# A nanobody against a DUF262 domain-containing protein

A lysine set among valines on a helix marked the site where a nanobody (VHH) was modelled against a DUF262 domain-containing protein. All structures and binding effects described here were predicted by computation, and none was measured in an experiment.

Target, possibly a single domain of the protein: MKEKAYCLDGYQRLAVAVVKQAVTDYEIALKKLKRNRKDIWASQMRNDCERFFEDEISMYTDIDGKAIMSAIKKRVGW

Starting nanobody: QVQLQESGGGLVQPGGSLRLSCAASGTTLSDVWVGWYRQAPGKERELVASIFFDGLIFYAESVEGRFTISRDNVKNTLYLQMNSLKPEDTAMYYCRDQDTGSWGQGTQVTVSS

Modelled complex:
């Protein structure tokens, strides 16, 4: 327990920052795709973010990635 | 340093309602990712509801439609309105600042007839 305390705050901040970035990127990509469905960068970013939420997010948070994606889509009006 | 103080727990019959409060200092709740967790005896702590840094709200499937998370930016306080309570909602409820990993001390909610 003691030997892990010195790294815990740093890991938590990093993990939160990763999730915050993914949420931000996903929302931006969806907004761009609403304006231009053929935006190649936005389409690739959307796919990368969805893979992150579906396959990787559990390493950073206990929040369900599918629930996060659904909430973002609803807010954007997707 | 972040300090979180939960209150509002208690004993309630099934179908009843409670409102939990989490007063915060050392952080501005409108700027951070905050939420409510709960831990039933013999079980792991689980997320109940959270408000993301940009206002996005998420609920666990088991409480969606029955619980409402909100915050009062003037009072710097996070709330959890719990309606239609069930025995399986019995747990210690904790407020958490996700940005720092800080926990409150918890408030007990017991739903029993």
């Amino acid at each position: 327990m003691k030997e892990k305390a010195y790294c815990l705050d740093g890991y938590q901040r990093l993990a939160v920052a990763v999730v915050k970035q993914a949420v931000t990127d996903y929302e931006i990509a969806l907004k761009k795709l609403k304006r231009n469905r053929k935006d190649i960068w936005a389409s690739q970013m959307r796919n990368d973010c969805e893979r992150f939420f579906e396959d990787e997010i559990s390493m950073y948070t206990d929040i369900d990635g599918k629930a996060i994606m659904s909430a973002i889509k609803k807010r954007v009006g997707w | 340093q972040v300090q979180l103080q939960e209150s509002g727990g208690g004993l309630v019959q099934p179908g009843g309602s409670l409102r939990l409060s989490c007063a915060a200092s050392g952080t501005t709740l409108s700027d951070v990712w905050v939420g409510w967790y709960r831990q039933a005896p013999g079980k792991e702590r689980e997320l109940v509801a959270s408000i993301f840094f940009d206002g996005l709200i998420f609920y666990a499937e088991s409480v969606e439609g029955r619980f409402t998370i909100s915050r009062d930016n003037v009072k710097n306080t996070l709330y959890l309105q719990m309606n239609s309570l069930k025995p399986e909602d019995t747990a210690m409820y904790y407020c958490r600042d996700q940005d720092t990993g800080s926990w409150g001390q918890g408030t007990q909610v017991t739903v029993s007839s």

Residues were numbered sequentially along each chain, not by an antibody scheme.

The target's helices presented Val16, Val19, Lys20 and Val23, together with Ala67, Ile68, Ala71, Ile72 and Arg75, while a loop supplied Asp62 and Ile63. The nanobody met this surface with its three complementarity-determining regions (CDRs) and part of its framework. Each mutant was compared with the baseline, the best design up to that point.

## CDR2 and the base of CDR3

The change p.Leu56Thr made the nanobody less likely to bind, by the model. In CDR2, Leu56 had rested against the target's Ala71, Ile72 and Arg75, whereas the mutant could not be placed reliably. Threonine is shorter and more polar, and probably covered this hydrophobic patch poorly. Leucine was retained.

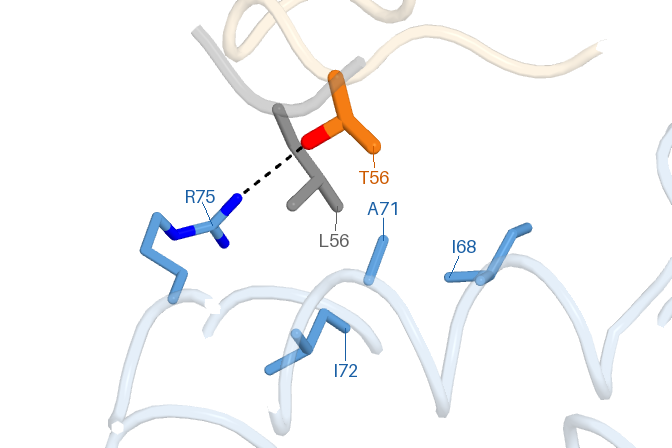
The change p.Leu56Thr near target Ile68, Ala71, Ile72 and Arg75, with the old side chain gray, the new one orange and target residues blue. The close-ups each come from a single predicted structure, whose polar contacts are dashed; the text counts only contacts that most of the models share.

With p.Arg96Pro, in CDR3, predicted binding also became less likely. Arg96 had only grazed the target's Gln12, so that contact hardly explained why the mutant lacked a dependable pose. Proline restricts the backbone and cannot donate a backbone hydrogen bond, which may have disturbed the loop. The change was dropped.

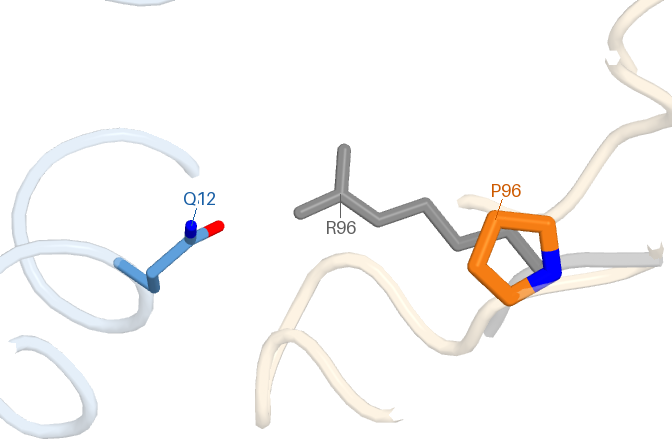
The change p.Arg96Pro beside target Gln12.

The model rated the p.Ile57Met mutant about as likely to bind as the baseline. Either side chain at this CDR2 position merely brushed the target's Ala71, suggesting that the interface depended little on it. Isoleucine stayed.

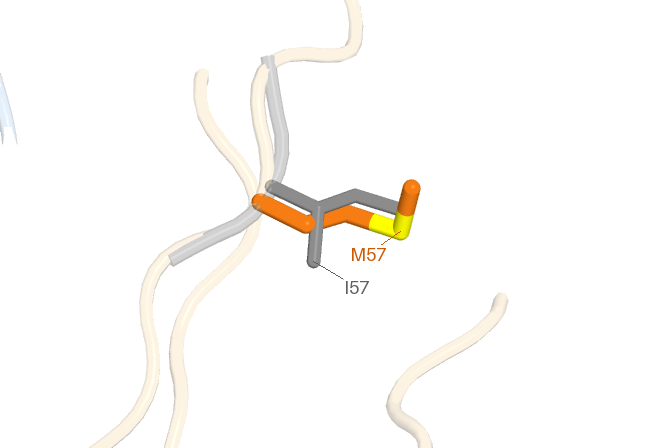
The change p.Ile57Met, with no target residue near enough to be drawn.

## The hydrophobic face of CDR2

Introducing p.Phe52Met left the modelled likelihood of binding essentially unchanged. The nanobody's Phe52 had lain against target Lys20 and Val23, and methionine kept only the Val23 contact. A flexible hydrophobic chain apparently served about as well as the ring, but it was not adopted.

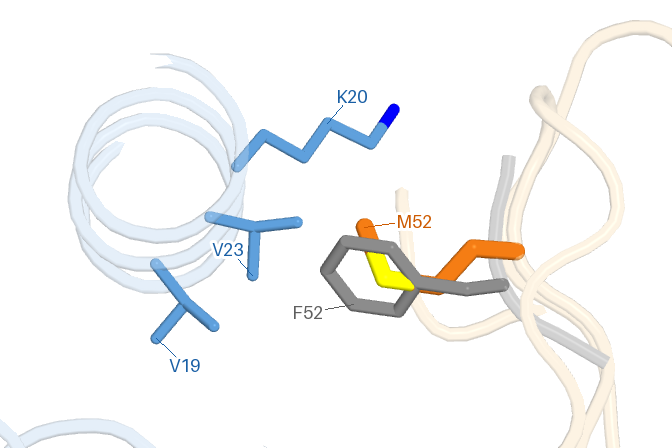
The change p.Phe52Met opposite target Val19, Lys20 and Val23.

The p.Phe58Lys mutant was less likely to bind, according to the model. Phe58 had covered the target's Ile63 and Ala67, and with lysine no trustworthy complex emerged. Burying a charge against nonpolar residues costs it its surrounding water, a plausible reason for the setback. The baseline stood.

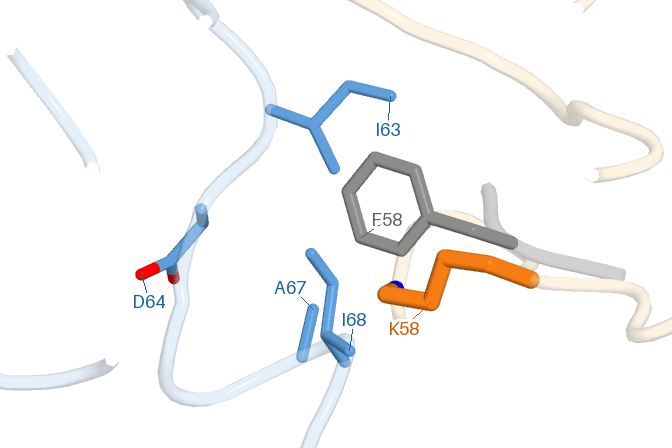
The change p.Phe58Lys near target Ile63, Asp64, Ala67 and Ile68.

For p.Leu56Phe, the predicted chance of binding fell. Leucine's fit against target Ala71, Ile72 and Arg75 gave way to an uncertain pose, and the change was discarded. Since both a smaller polar residue and a larger hydrophobic one had fared worse, shape seemed to matter as well as hydrophobicity.

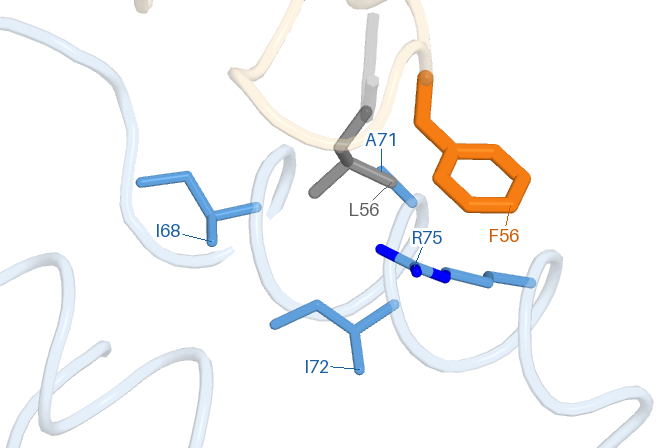
The change p.Leu56Phe near target Ile68, Ala71, Ile72 and Arg75.

The change p.Phe52Trp made no appreciable difference to the prediction. Tryptophan preserved the contacts with target Lys20 and Val23 and also reached Val19, yet the wider coverage brought no clear benefit. Position 52 appeared to tolerate hydrophobic side chains of different sizes, and phenylalanine remained.

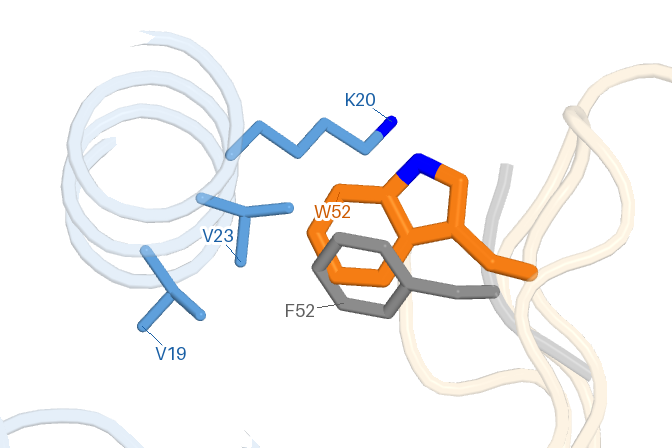
The change p.Phe52Trp opposite target Val19, Lys20 and Val23.

## Opposite the target's Lys20

By the model, p.Phe53Asp made the nanobody more likely to bind. In CDR2, Phe53 had leaned on the target's Lys20, whereas aspartate formed a salt bridge with it. The nanobody's Trp33 also came to lie against that lysine. Lysine offers both a nonpolar stem and a positive tip, and pairing with the tip seemed the better use of position 53. This mutant became the baseline.

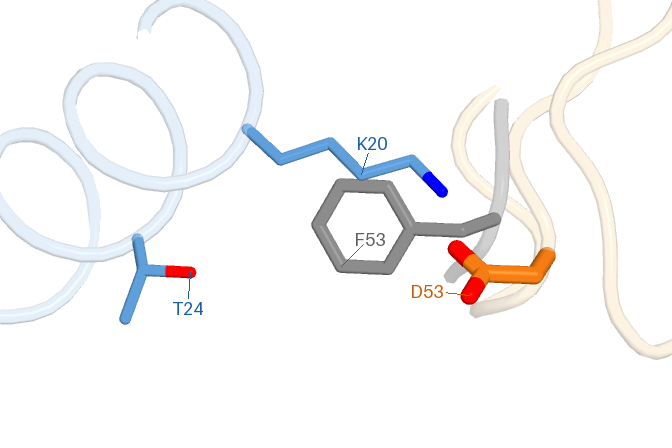
The change p.Phe53Asp beside target Lys20 and Thr24.

From that baseline, p.Asp53Ala lowered the computed likelihood of binding. The salt bridge to target Lys20 disappeared, and alanine made no lasting contact in its place. This supported the inference that the carboxylate itself had helped, beyond any relief from removing a bulky ring. Aspartate was kept.

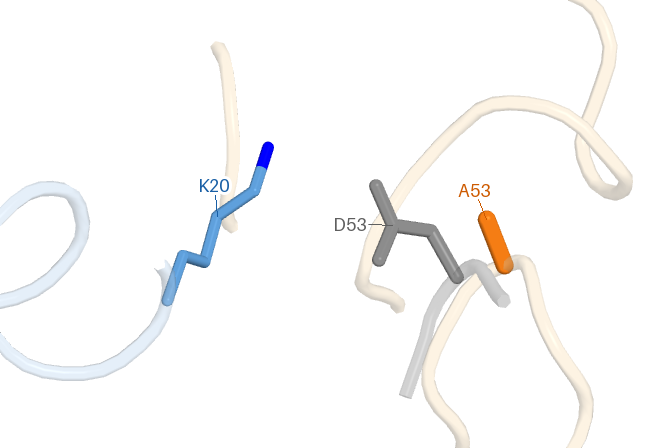
The change p.Asp53Ala beside target Lys20.

## Around the target's Arg75

Tested again with Asp53 present, p.Leu56Phe gave a mutant that the model judged less likely to bind. This time a pose was obtained: the ring touched target Ile72 and Arg75, as leucine had, but met Val23 instead of Ala71. The nanobody's Asp54 lost its salt bridge to Arg75, perhaps because the ring crowded that corner. Leucine again stayed.

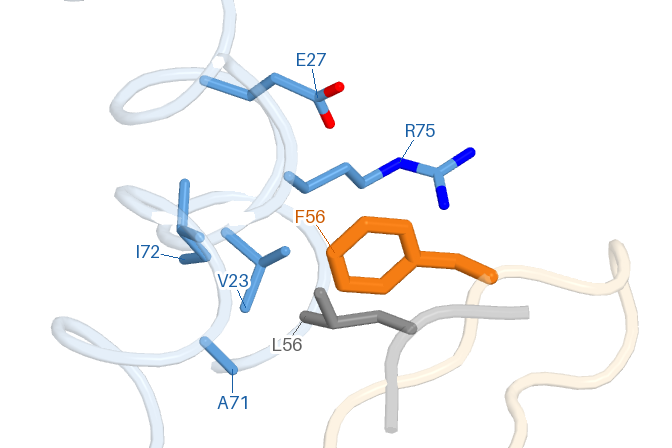
The change p.Leu56Phe among target Val23, Glu27, Ala71, Ile72 and Arg75.

Binding was predicted to be less likely after p.Gly55Tyr. Gly55 in CDR2 had scarcely touched the target's Arg75, and the mutant's position on the target was left unresolved. The contacts gave no clear explanation, although glycine permits tight turns that other residues adopt with difficulty. The change was not kept.

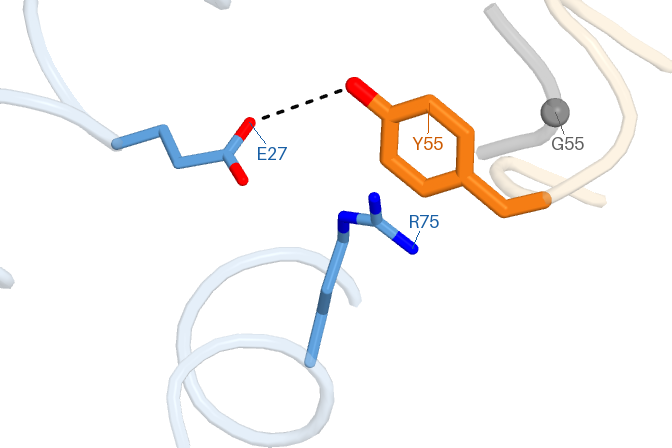
The change p.Gly55Tyr near target Glu27 and Arg75.

## CDR1 and CDR2 across the site

The p.Trp33Leu mutant was far more likely to bind, by the model. In CDR1, Trp33 had spanned target Val16, Val19, Lys20 and Ile63, while leucine touched only Val16 and Ile63. Elsewhere in the nanobody, Phe52 gained contacts with target Val19 and Ile63, and Leu47 with Asp62, although Phe58 lost Ile68. The smaller side chain probably let its neighbours settle more closely onto the target. This mutant became the baseline.

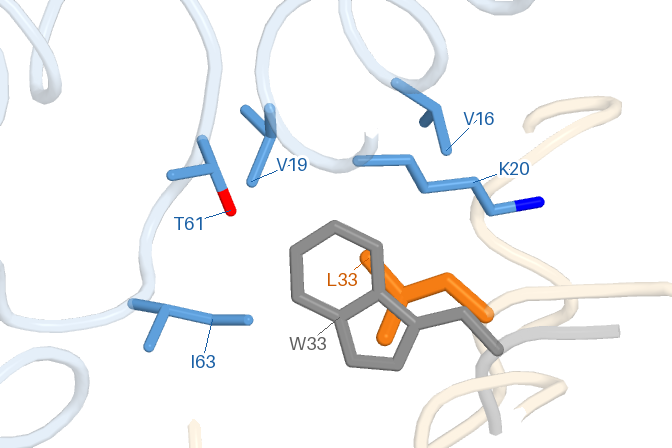
The change p.Trp33Leu among target Val16, Val19, Lys20, Thr61 and Ile63.

With p.Phe52Asp, the modelled chance of binding dropped sharply. Phe52 had by then lain against target Val19, Lys20, Val23 and Ile63, and the mutant yielded no convincing pose. Although Lys20 was close, these surroundings were largely nonpolar, which would explain why methionine and tryptophan had been tolerated earlier and aspartate was not. Phenylalanine was retained.

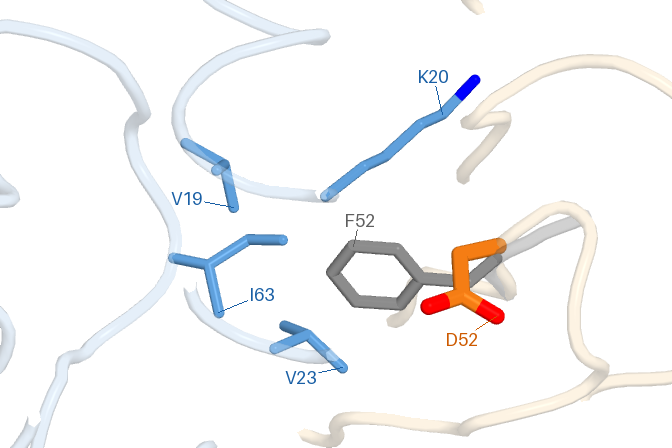
The change p.Phe52Asp, laid onto the earlier design's pose, with target Val19, Lys20, Val23 and Ile63.

The p.Asp54Asn mutant and the baseline were about equally likely to bind in the model. Asparagine kept the backbone hydrogen bond to target Arg75, but gave up both the salt bridge with that residue and the like-charge approach to Glu27. The nanobody's Asp31 gained a backbone hydrogen bond to target Lys20. The gains and losses may have cancelled, and Asp54 stayed.

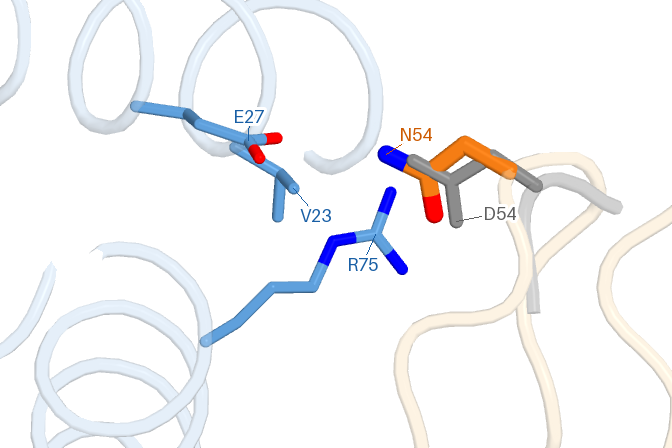
The change p.Asp54Asn near target Val23, Glu27 and Arg75.

After p.Leu33Phe, the model found the nanobody much less likely to bind. Phenylalanine touched target Val16 and Ile63 just as leucine had, but the nanobody's other contacts shifted. Phe52 lost Ile63, Leu56 lost Val23, and Phe58 exchanged Asp64 for Ile68 and Ala71. Like tryptophan, an aromatic ring here seemed to hinder the fit of its neighbours. Leucine was kept.

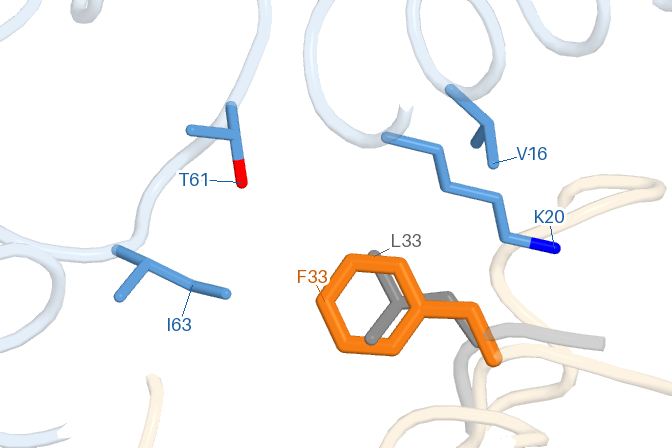
The change p.Leu33Phe among target Val16, Lys20, Thr61 and Ile63.

The change p.Phe58Val raised the predicted likelihood of binding. Valine kept the contacts with target Ile63 and Ala67 and met Ile68 in place of Asp64, while the nanobody's Ser50 came against Ile63. A compact side chain that, unlike lysine, remained nonpolar probably fitted this patch more snugly. The change was carried forward.

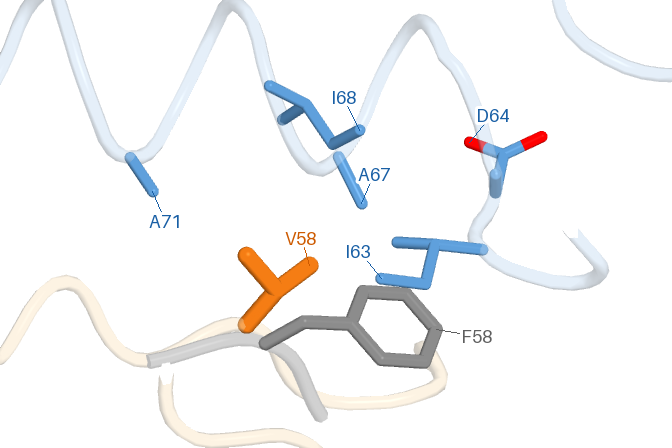
The change p.Phe58Val among target Ile63, Asp64, Ala67, Ile68 and Ala71.

## The assembled interface

The best design overall combined p.Trp33Leu, p.Phe53Asp and p.Phe58Val. By the model it was far more likely to bind than the starting nanobody, and its interface was predicted with confidence.

Final nanobody: QVQLQESGGGLVQPGGSLRLSCAASGTTLSDVLVGWYRQAPGKERELVASIFDDGLIVYAESVEGRFTISRDNVKNTLYLQMNSLKPEDTAMYYCRDQDTGSWGQGTQVTVSS

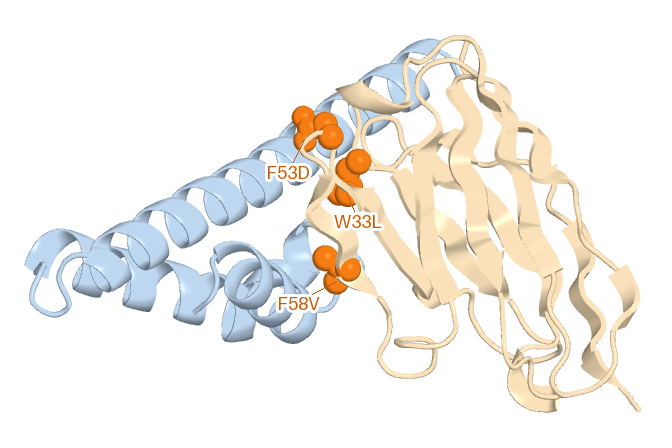
The whole final complex, with the target pale blue, the nanobody pale orange and side chains differing from the start shown as orange spheres.

## What the target wanted from a binder

The predictions favored a closely fitted hydrophobic centre. They preferred leucine at nanobody position 33, against target Val16 and Ile63, and valine at 58, against Ile63, Ala67 and Ile68. Position 52 suited a sizeable nonpolar residue over Val19, Lys20, Val23 and Ile63, and position 56 suited leucine against Val23, Ala71, Ile72 and Arg75.

Around that centre, they favored aspartate at 53 to pair with target Lys20, while position 54 accepted aspartate or asparagine beside Arg75. In the final model, the nanobody's Asp99 also paired with Lys20, its Tyr37 and Arg96 engaged Asp62, and its Gln98 made a backbone hydrogen bond with Gln12, though the individual worth of these contacts was not established.

The predictions disfavored aromatic rings at nanobody positions 33 and 56, threonine at 56, aspartate at 52, lysine at 58, tyrosine in place of Gly55 and proline in place of Arg96. Touching more of the target with one side chain appeared to matter less than leaving its neighbours room to fit.